Nanobody substitutions at a helical surface of a DUF29 protein

The surface covered by the nanobody is a mostly helical patch on a DUF29 domain-containing protein from Cyanophyceae. It runs from a cluster of charged side chains, across a nonpolar stretch of helix, to a loop bearing polar amides.

Target sequence: MGREKKNAVVSLLEQIIRHLLLLQYWTGEVEYNRVHPEEEIYSFRVQLRRKITTNLRNYLDSEFDSIYQDALGFVKIKTQNIVYFPPECPYTLEQLLDIDWFPV

Starting nanobody: QLQLQESGPGLVKPSETLSLTCTVSGGSVSTSGAHSGWIRQPPGKGLEWIGHINDNGRTSYEPSLENRVTISVDTSKNQFSLKLSSVTAADTAVYYCARYYSKKDEFHRGQGTLVTVSS

Predicted structure:
């Protein structure tokens, strides 16, 4: 029970981070009709906010660096290492949970 | 120095399981901060991320493949592997293993191996 809920919120947070990283840093990808990631980010944030509790938020805080490293691994492999991404997460958990927040 | 080499059958029958192994040399598959993963390129298409496994054994998979894919590590052989079940012709592609080491921002990819799904 608790493990399933933890896995769900971790997966949702990772999805938010990877989409934001691609949105913010993979800016040269104009040519191949990329789906607008803002709609996907919104959907993941809504789902995450519906599931999150104080205990699950504390768990996400404790696992934050590990979750970022998973998202980093994804974006590095997906972009074939031709895009720079920060080695430490450039976002806070508060920013990631904010439905209206996007990086400049 | 660090090298990745894909191995496995080049021909797989429909409905069977595609199984590939990536051998890591010049480094450890279990290095802290290492991410080991698989990507593929179907004929005439771009690269598609399949999934990866991190140094603590946690996996992340492409959602459309999640129910058919397993990535695992064999530390004793310094290998990681891909199993993709219930294959169809749509799974024909060049498959690459890849590794990202976050502590030094190092990326490596194998040369690729063609897997054809055909009866």
């Amino acid at each position: 029970m608790g493990r399933e809920k933890k896995n769900a919120v971790v997966s949702l947070l990772e999805q938010i981070i990877r989409h934001l990283l691609l949105l913010q840093y993979w800016t040269g990808e104009v040519e191949y009709n990329r789906v607008h990631p803002e709609e996907e980010i919104y959907s993941f944030r809504v789902q995450l906010r519906r599931k999150i509790t104080t205990n699950l938020r504390n768990y996400l805080d404790s696992e934050f660096d590990s979750i970022y490293q998973d998202a980093l691994g994804f974006v590095k492999i997906k972009t074939q290492n031709i895009v720079y991404f920060p080695p430490e997460c450039p976002y806070t958990l508060e920013q990631l949970l904010d439905i209206d927040w996007f990086p400049v | 120095q660090l090298q990745l080499q894909e191995s496995g059958p080049g021909l797989v029958k429909p409905s069977e399981t595609l199984s590939l192994t990536c051998t890591v040399s010049g480094g450890s598959v279990s290095t802290s901060g290492a991410h080991s993963g698989w990507i593929r390129q179907p004929p005439g298409k771009g690269l598609e991320w399949i999934g990866h496994i991190n140094d603590n054994g946690r996996t992340s998979y492409e959602p459309s493949l999640e129910n058919r894919v397993t990535i695992s590590v064999d530390t004793s052989k310094n290998q990681f592997s891909l199993k993709l079940s219930s294959v169809t012709a749509a799974d024909t592609a060049v498959y690459y293993c890849a590794r990202y080491y976050s502590k030094k921002d190092e990326f490596h990819r194998g040369q690729g191996t063609l897997v054809t799904v055909s009866s």

Residues are numbered sequentially along each chain, not by an antibody scheme, and every substitution is in the binder. All structures are predicted, and each outcome rests on a computed interface score, untested by experiment.

In the starting model, binder CDR2 residues Asn54, Arg58 and Ser60 face the charged cluster of target Glu14, Arg18 and Asp70. Binder His35, Trp49, His52, Tyr100, Ser102 and Asp105 lie along the target helix from Gln69 to Ile77, while binder Leu47, Phe107 and Arg109 reach the loop at target Gln80. Each step is made on the working design, meaning the best so far, and compared with it.

Step 1. His35Asn + Asp105Glu is inferior by the score and is not kept. In the starting design, His35 of CDR1 hydrogen-bonds to the backbone of target Gln69 and rests against target Gln69, Asp70 and Gly73, while Asp105 of CDR3 forms a salt bridge with target Lys76. The variant has no reliable placement, and the loss cannot be assigned to either substitution.

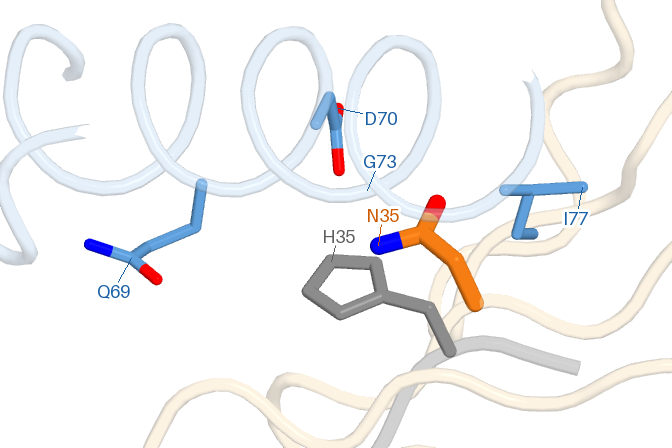
His35Asn near target Gln69, Asp70, Gly73 and Ile77, with the old side chain gray, the new one orange and target residues blue. Here and below, any dashes link polar atoms that lie close in one sampled model; only those that persist from model to model count as bonds in the text.

Step 2. Asn54Lys leaves the score about level and is not carried forward. A hydrogen bond to target Asp70 becomes a salt bridge with added packing, and binder Ile39 gains contact with target Gln80. Lysine complements the acidic side chain, but brings no clear predicted advantage over the neutral amide.

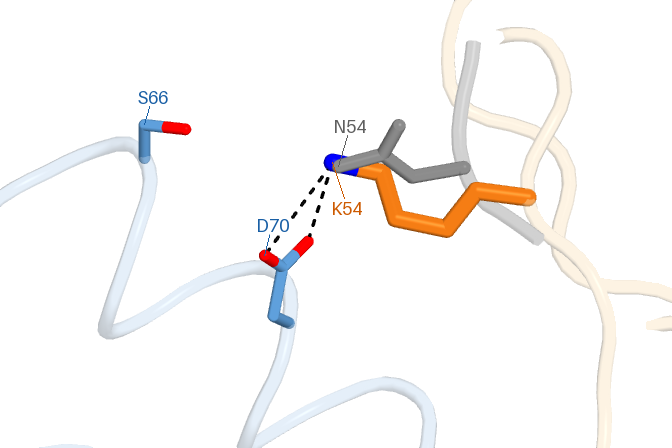
Asn54Lys beside target Ser66 and Asp70.

Step 3. Asn54Leu is comparable by the score, and Asn54 stays. Leucine lies against target Asp70 but cannot hydrogen-bond to it through its side chain. Since amide, basic and nonpolar residues fare alike here, the original hydrogen bond probably contributes little.

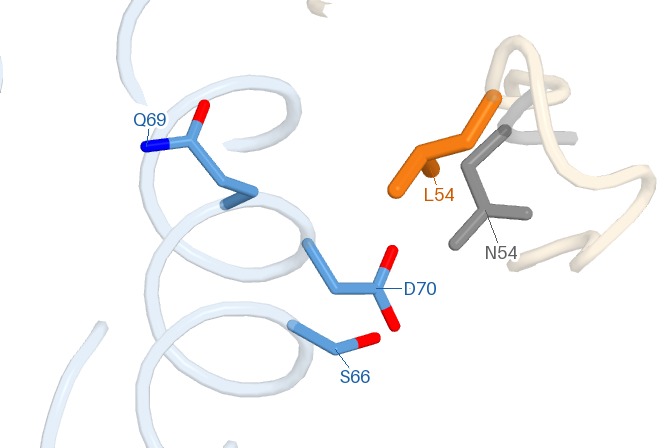
Asn54Leu with target Ser66, Gln69 and Asp70.

Step 4. Tyr100Gln is far inferior by the score and is discarded. The tyrosine ring in CDR3 lies against target Leu72 and Lys76, whereas the glutamine variant cannot be placed with confidence. A broad ring plausibly covers the leucine and the hydrocarbon part of the lysine in a way that a flexible amide cannot.

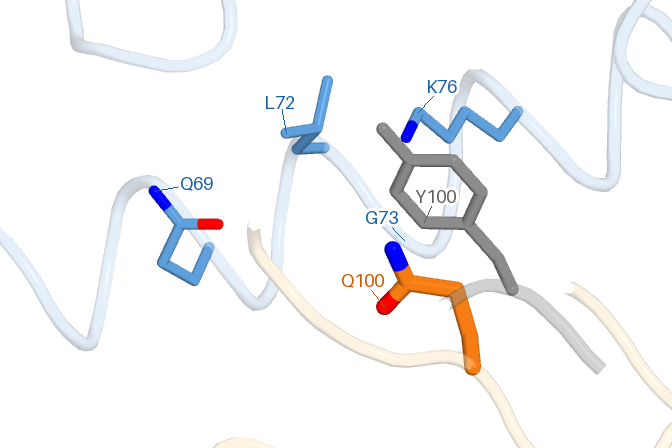
Tyr100Gln facing target Gln69, Leu72, Gly73 and Lys76.

Step 5. With Arg58Asn, the score is essentially unchanged, and the working design keeps arginine. Arg58 forms salt bridges with target Glu14 and Asp70, while asparagine makes no consistent target contact. Elsewhere, binder Ile39 meets target Gln80. The bridges may yield little net benefit, as is common when charged groups must shed water to pair.

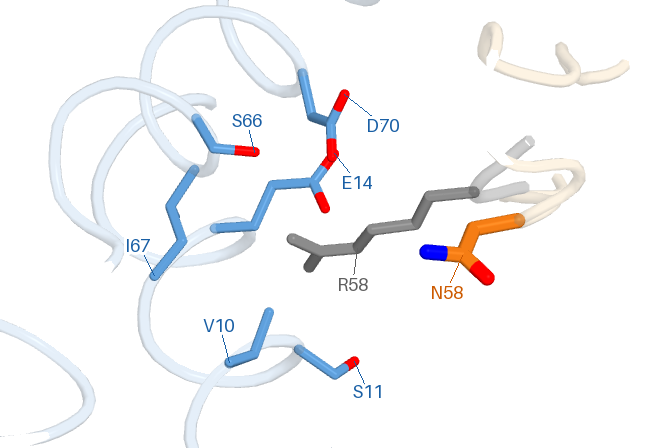
Arg58Asn and nearby target residues, including Glu14, Ser66 and Asp70.

Step 6. Phe107His proves far inferior by the score and is dropped. Phe107 of CDR3 sits where the target helix gives way to the loop, touching target Ile77, Gln80 and Asn81. No dependable pose emerges with histidine, whose smaller, more polar ring may be a poor replacement for that packing surface.

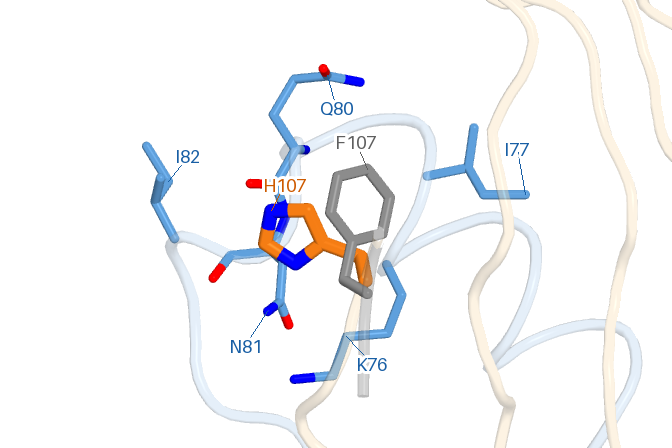
Phe107His, laid onto the earlier design's pose, with target Lys76, Ile77, Gln80, Asn81 and Ile82.

Step 7. Arg58Leu + Tyr100Asp is far inferior by the score, so neither is kept. The pair removes the charge that meets target Glu14 and Asp70 and the ring that covers target Leu72 and Lys76, and the resulting pose is uncertain. Steps 4 and 5 make loss of the ring the likelier cause, although neither substitution is tested alone.

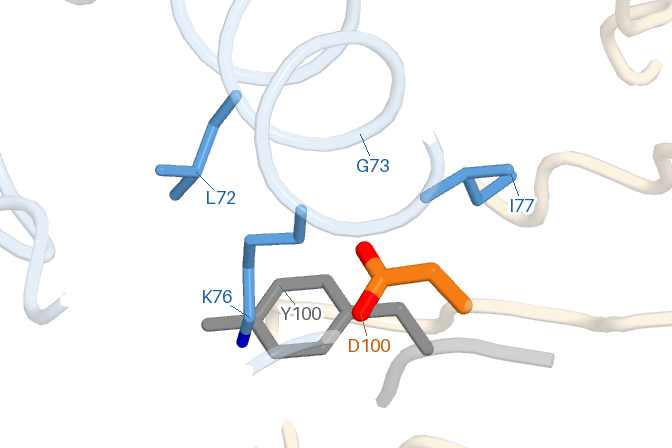
Tyr100Asp near target Leu72, Gly73, Lys76 and Ile77.

Step 8. Phe107Tyr scores on a par with the working design and is not adopted. Tyrosine preserves the packing against target Ile77, Gln80 and Asn81, and binder Arg58 gains a salt bridge with target Glu63. The site appears to accept a hydroxyl on the six-membered ring without profiting from it.

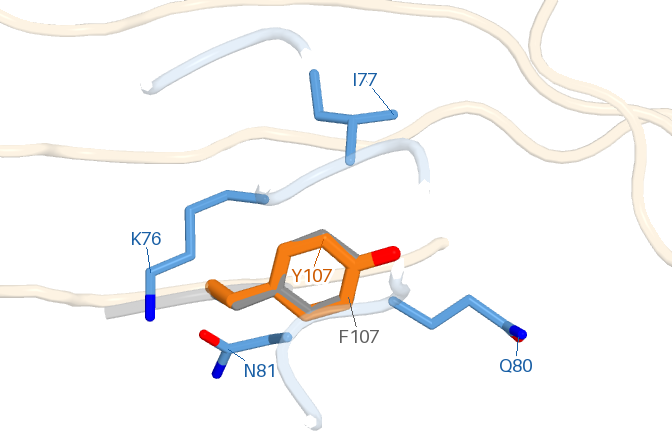
Phe107Tyr beside target Lys76, Ile77, Gln80 and Asn81.

Step 9. Ser102Glu + Phe107Tyr is inferior by the score and is set aside. Beforehand, Ser102 of CDR3 hydrogen-bonds to target Gln69 and Phe107 contacts target Ile77, Gln80 and Asn81. The variant's placement is too uncertain to describe. Because Phe107Tyr alone is neutral, the longer, charged glutamate is the probable liability, at least in this pairing.

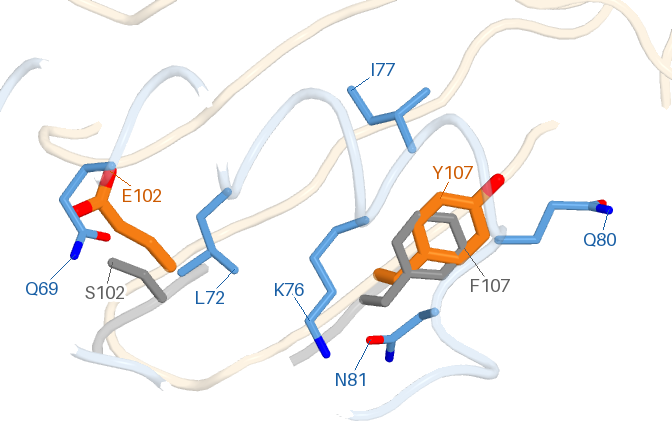
Ser102Glu + Phe107Tyr with target Gln69, Leu72, Lys76, Ile77, Gln80 and Asn81.

Step 10. Ser60Asp is superior by the score and enters the working design. The CDR2 serine hydrogen-bonds to target Glu14 and Arg18. Aspartate instead forms a salt bridge with that arginine, which apparently outweighs sitting near the like charge of the glutamate. Framework contacts also shift, as binder Ile39 gains target Gln80 and binder Trp49 loses target Ile77.

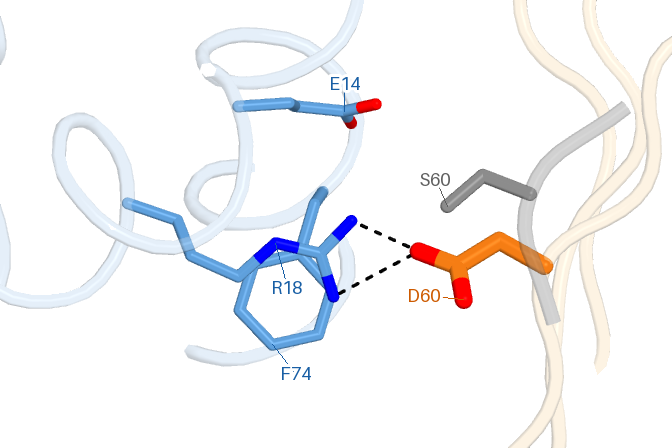
Ser60Asp facing target Glu14, Arg18 and Phe74.

Step 11. His35Gln is inferior by the score, and histidine remains. In the working design, His35 now hydrogen-bonds to target Asp70 and the backbone of target Gln69, and lies against target Asp70 and Gly73. Glutamine reproduces all of this, and binder Arg58 gains a salt bridge with target Glu14, so the contacts do not explain the decline.

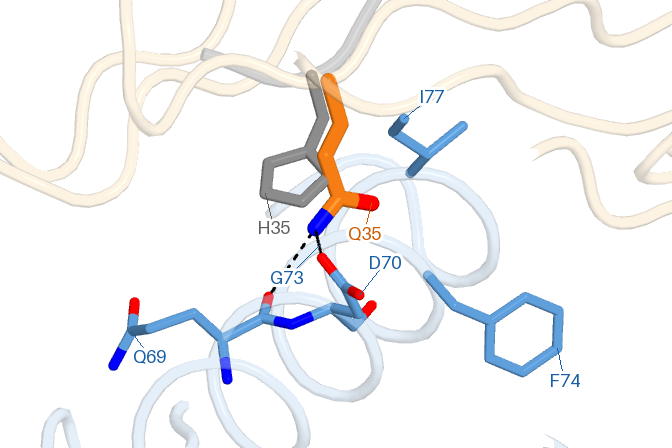
His35Gln along target Gln69, Asp70, Gly73, Phe74 and Ile77.

Step 12. Ser36Ile + Phe107Leu makes little difference to the score and is not retained. Binder position 36 in CDR1 only grazes target Ile77 with either side chain. Leucine at 107 keeps the contacts with target Ile77, Gln80 and Asn81, which suggests that nonpolar bulk matters more there than aromaticity.

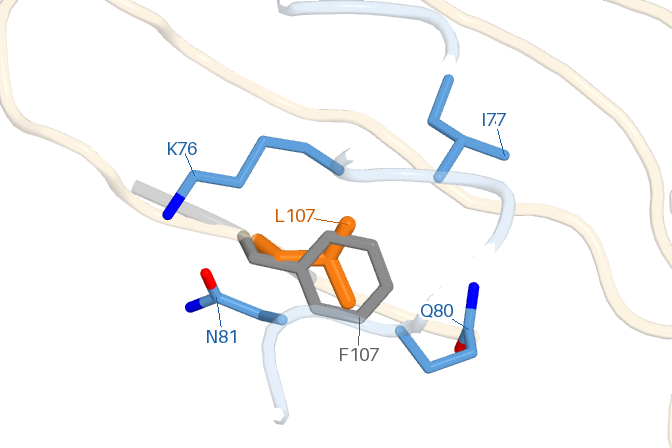
Phe107Leu near target Lys76, Ile77, Gln80 and Asn81.

Step 13. Tyr101Asn is superior by the score and joins Ser60Asp in the working design. Neither side chain at this CDR3 position makes a lasting contact with the target, so the contacts offer no explanation. An effect on the conformation of the loop carrying binder Tyr100 and Ser102 is possible but unproven.

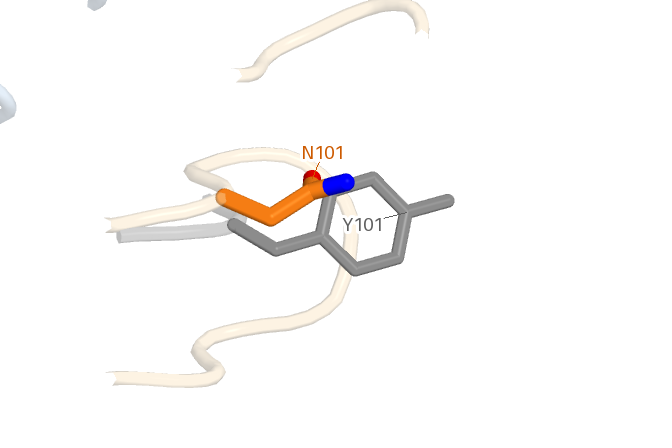
Tyr101Asn, with no target residue close enough to be drawn.

Step 14. Tyr100Asn is far inferior by the score and is discarded. Tyrosine here spans target Leu72, Gly73 and Lys76. Asparagine still touches the lysine and hydrogen-bonds to the glycine backbone, but no longer reaches the leucine. Neither that bond nor a gained contact between binder Phe107 and target Ile77 seems to compensate for the ring's coverage of the helix.

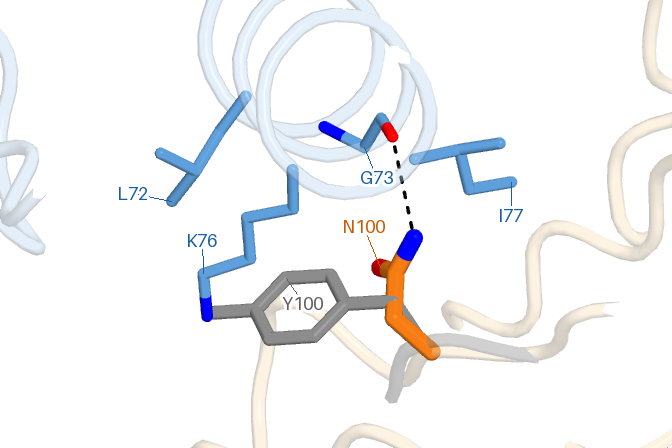
Tyr100Asn beside target Leu72, Gly73, Lys76 and Ile77.

Step 15. Tyr100Phe + Phe107Asn gives a variant far inferior by the score, and the working design stands. Before the change, Tyr100 covers target Leu72, Gly73 and Lys76, and Phe107 rests on target Gln80 and Asn81. Afterwards, no trustworthy pose is found. The result resembles that of the smaller, polar replacement at 107 in step 6, but this step alone cannot separate the substitutions.

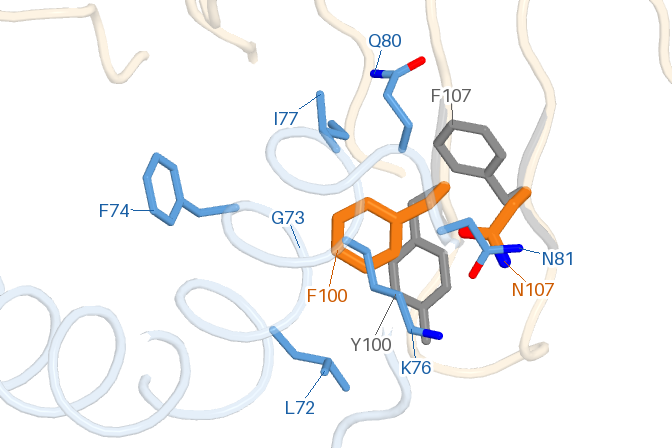
Tyr100Phe + Phe107Asn, laid onto the earlier design's pose, with target residues including Leu72, Lys76, Gln80 and Asn81.

Step 16. His35Ser is roughly equivalent by the score and is not taken up. Serine keeps the contact with target Gly73 but gives up the hydrogen bond and packing with target Asp70. Binder Asp55 comes close to that same negative charge, and binder His52 loses target Ile77. The histidine's bond to target Asp70 therefore appears dispensable.

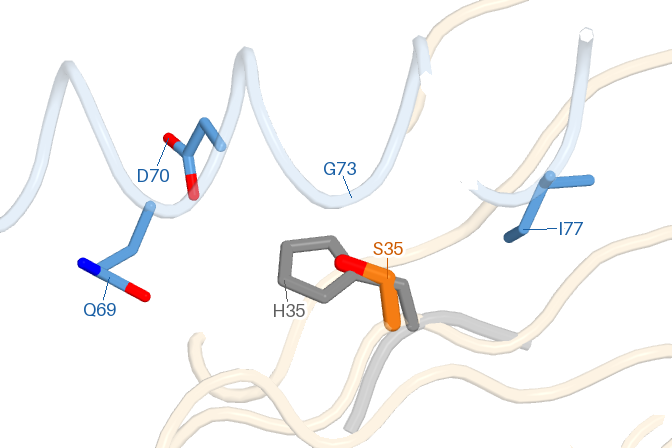
His35Ser with target Gln69, Asp70, Gly73 and Ile77.

Step 17. Tyr100Phe alone scores about the same, and tyrosine stays. Phenylalanine covers target Leu72, Gly73 and Lys76 as tyrosine does, although binder Asp105 loses its salt bridge with the lysine. The ring thus seems to matter more than its hydroxyl, and the large loss in step 15 can be traced to adding Phe107Asn to this variant.

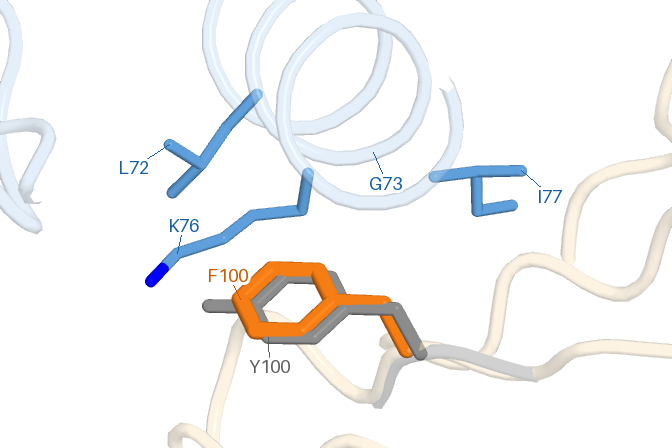
Tyr100Phe facing target Leu72, Gly73, Lys76 and Ile77.

Step 18. Tyr100Asp + Ser102Gln is far inferior by the score and is dropped. It replaces both the ring on target Leu72, Gly73 and Lys76 and the serine that touches and hydrogen-bonds to target Gln69. The new contacts cannot be read reliably. The loss fits every other removal of the ring at 100, though a contribution from Gln102 is not excluded.

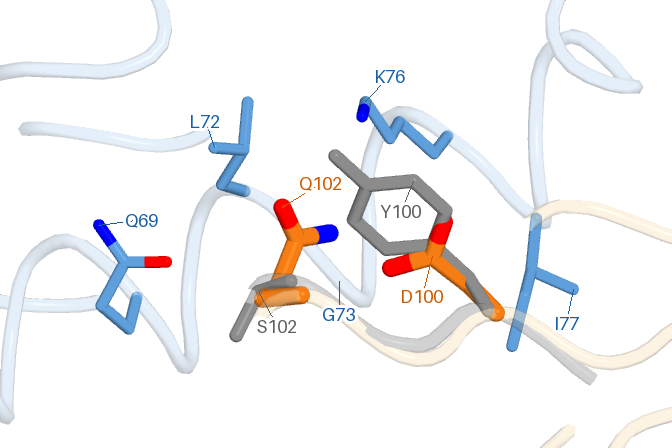
Tyr100Asp + Ser102Gln along target Gln69, Leu72, Gly73, Lys76 and Ile77.

Step 19. Arg58Lys + Ser102Val is superior by the score, and both are carried forward. Arg58 at this stage pairs only with target Asp70, whereas lysine bridges target Glu14 and Asp70. Valine gives up the hydrogen bond to target Gln69 but still lies against it and also reaches target Leu72. Binder Asp105 loses its salt bridge with target Lys76. Better charge pairing, added nonpolar contact or both could account for the gain.

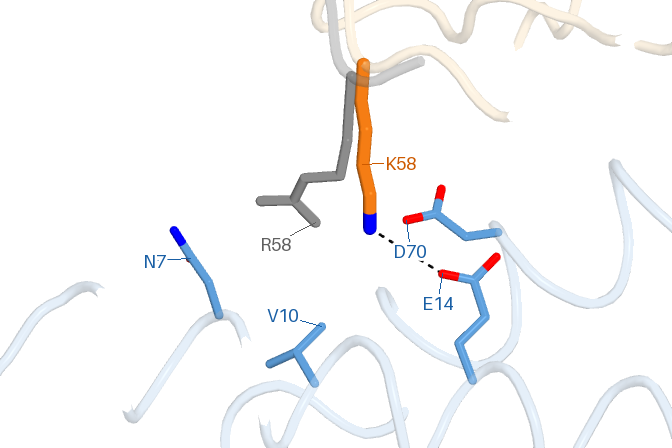
Arg58Lys near target Asn7, Val10, Glu14 and Asp70.

The best design overall carries Arg58Lys + Ser60Asp + Tyr101Asn + Ser102Val. It is far superior to the starting nanobody by the score, and its interface is predicted with moderate confidence.

Final nanobody: QLQLQESGPGLVKPSETLSLTCTVSGGSVSTSGAHSGWIRQPPGKGLEWIGHINDNGKTDYEPSLENRVTISVDTSKNQFSLKLSSVTAADTAVYYCARYNVKKDEFHRGQGTLVTVSS

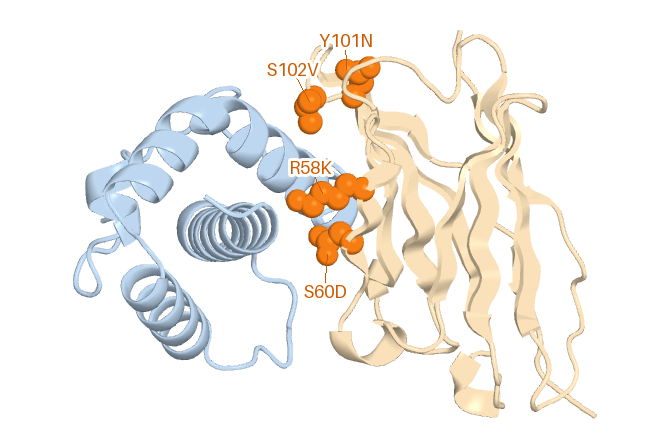
The whole final complex, with the target pale blue, the binder pale orange and the side chains that differ from the start as orange spheres.

For this target, the predictions favor a binder anchored by large, mostly nonpolar side chains at CDR3 positions 100 and 107. Position 100 calls for tyrosine or phenylalanine over the helix near target Lys76. Position 107, against target Gln80 and Asn81, accepts phenylalanine, tyrosine or leucine, the last tested only with Ser36Ile. Binder Trp49 and His52 cover target Phe74, and binder Ile39, Leu47 and Arg109 meet target Gln80, but the importance of these contacts is untested.

At the charged cluster, the predictions favor aspartate at binder position 60, opposite target Arg18. They also favor the combination of lysine at 58, pairing with target Glu14 and Asp70, and valine at 102, beside target Gln69 and Leu72. Asparagine is preferred to tyrosine at binder position 101, for no evident reason at the interface. Binder position 54 is permissive, and position 35 accepts histidine or serine.

The binder changes to avoid are, above all, amide or acidic side chains at 100 and histidine or asparagine at 107, followed by glutamine at 35 and probably glutamate at 102. Several hydrogen bonds and salt bridges come and go with little effect on predicted binding, whereas every variant that gives up the nonpolar bulk at 100 or 107 is far inferior.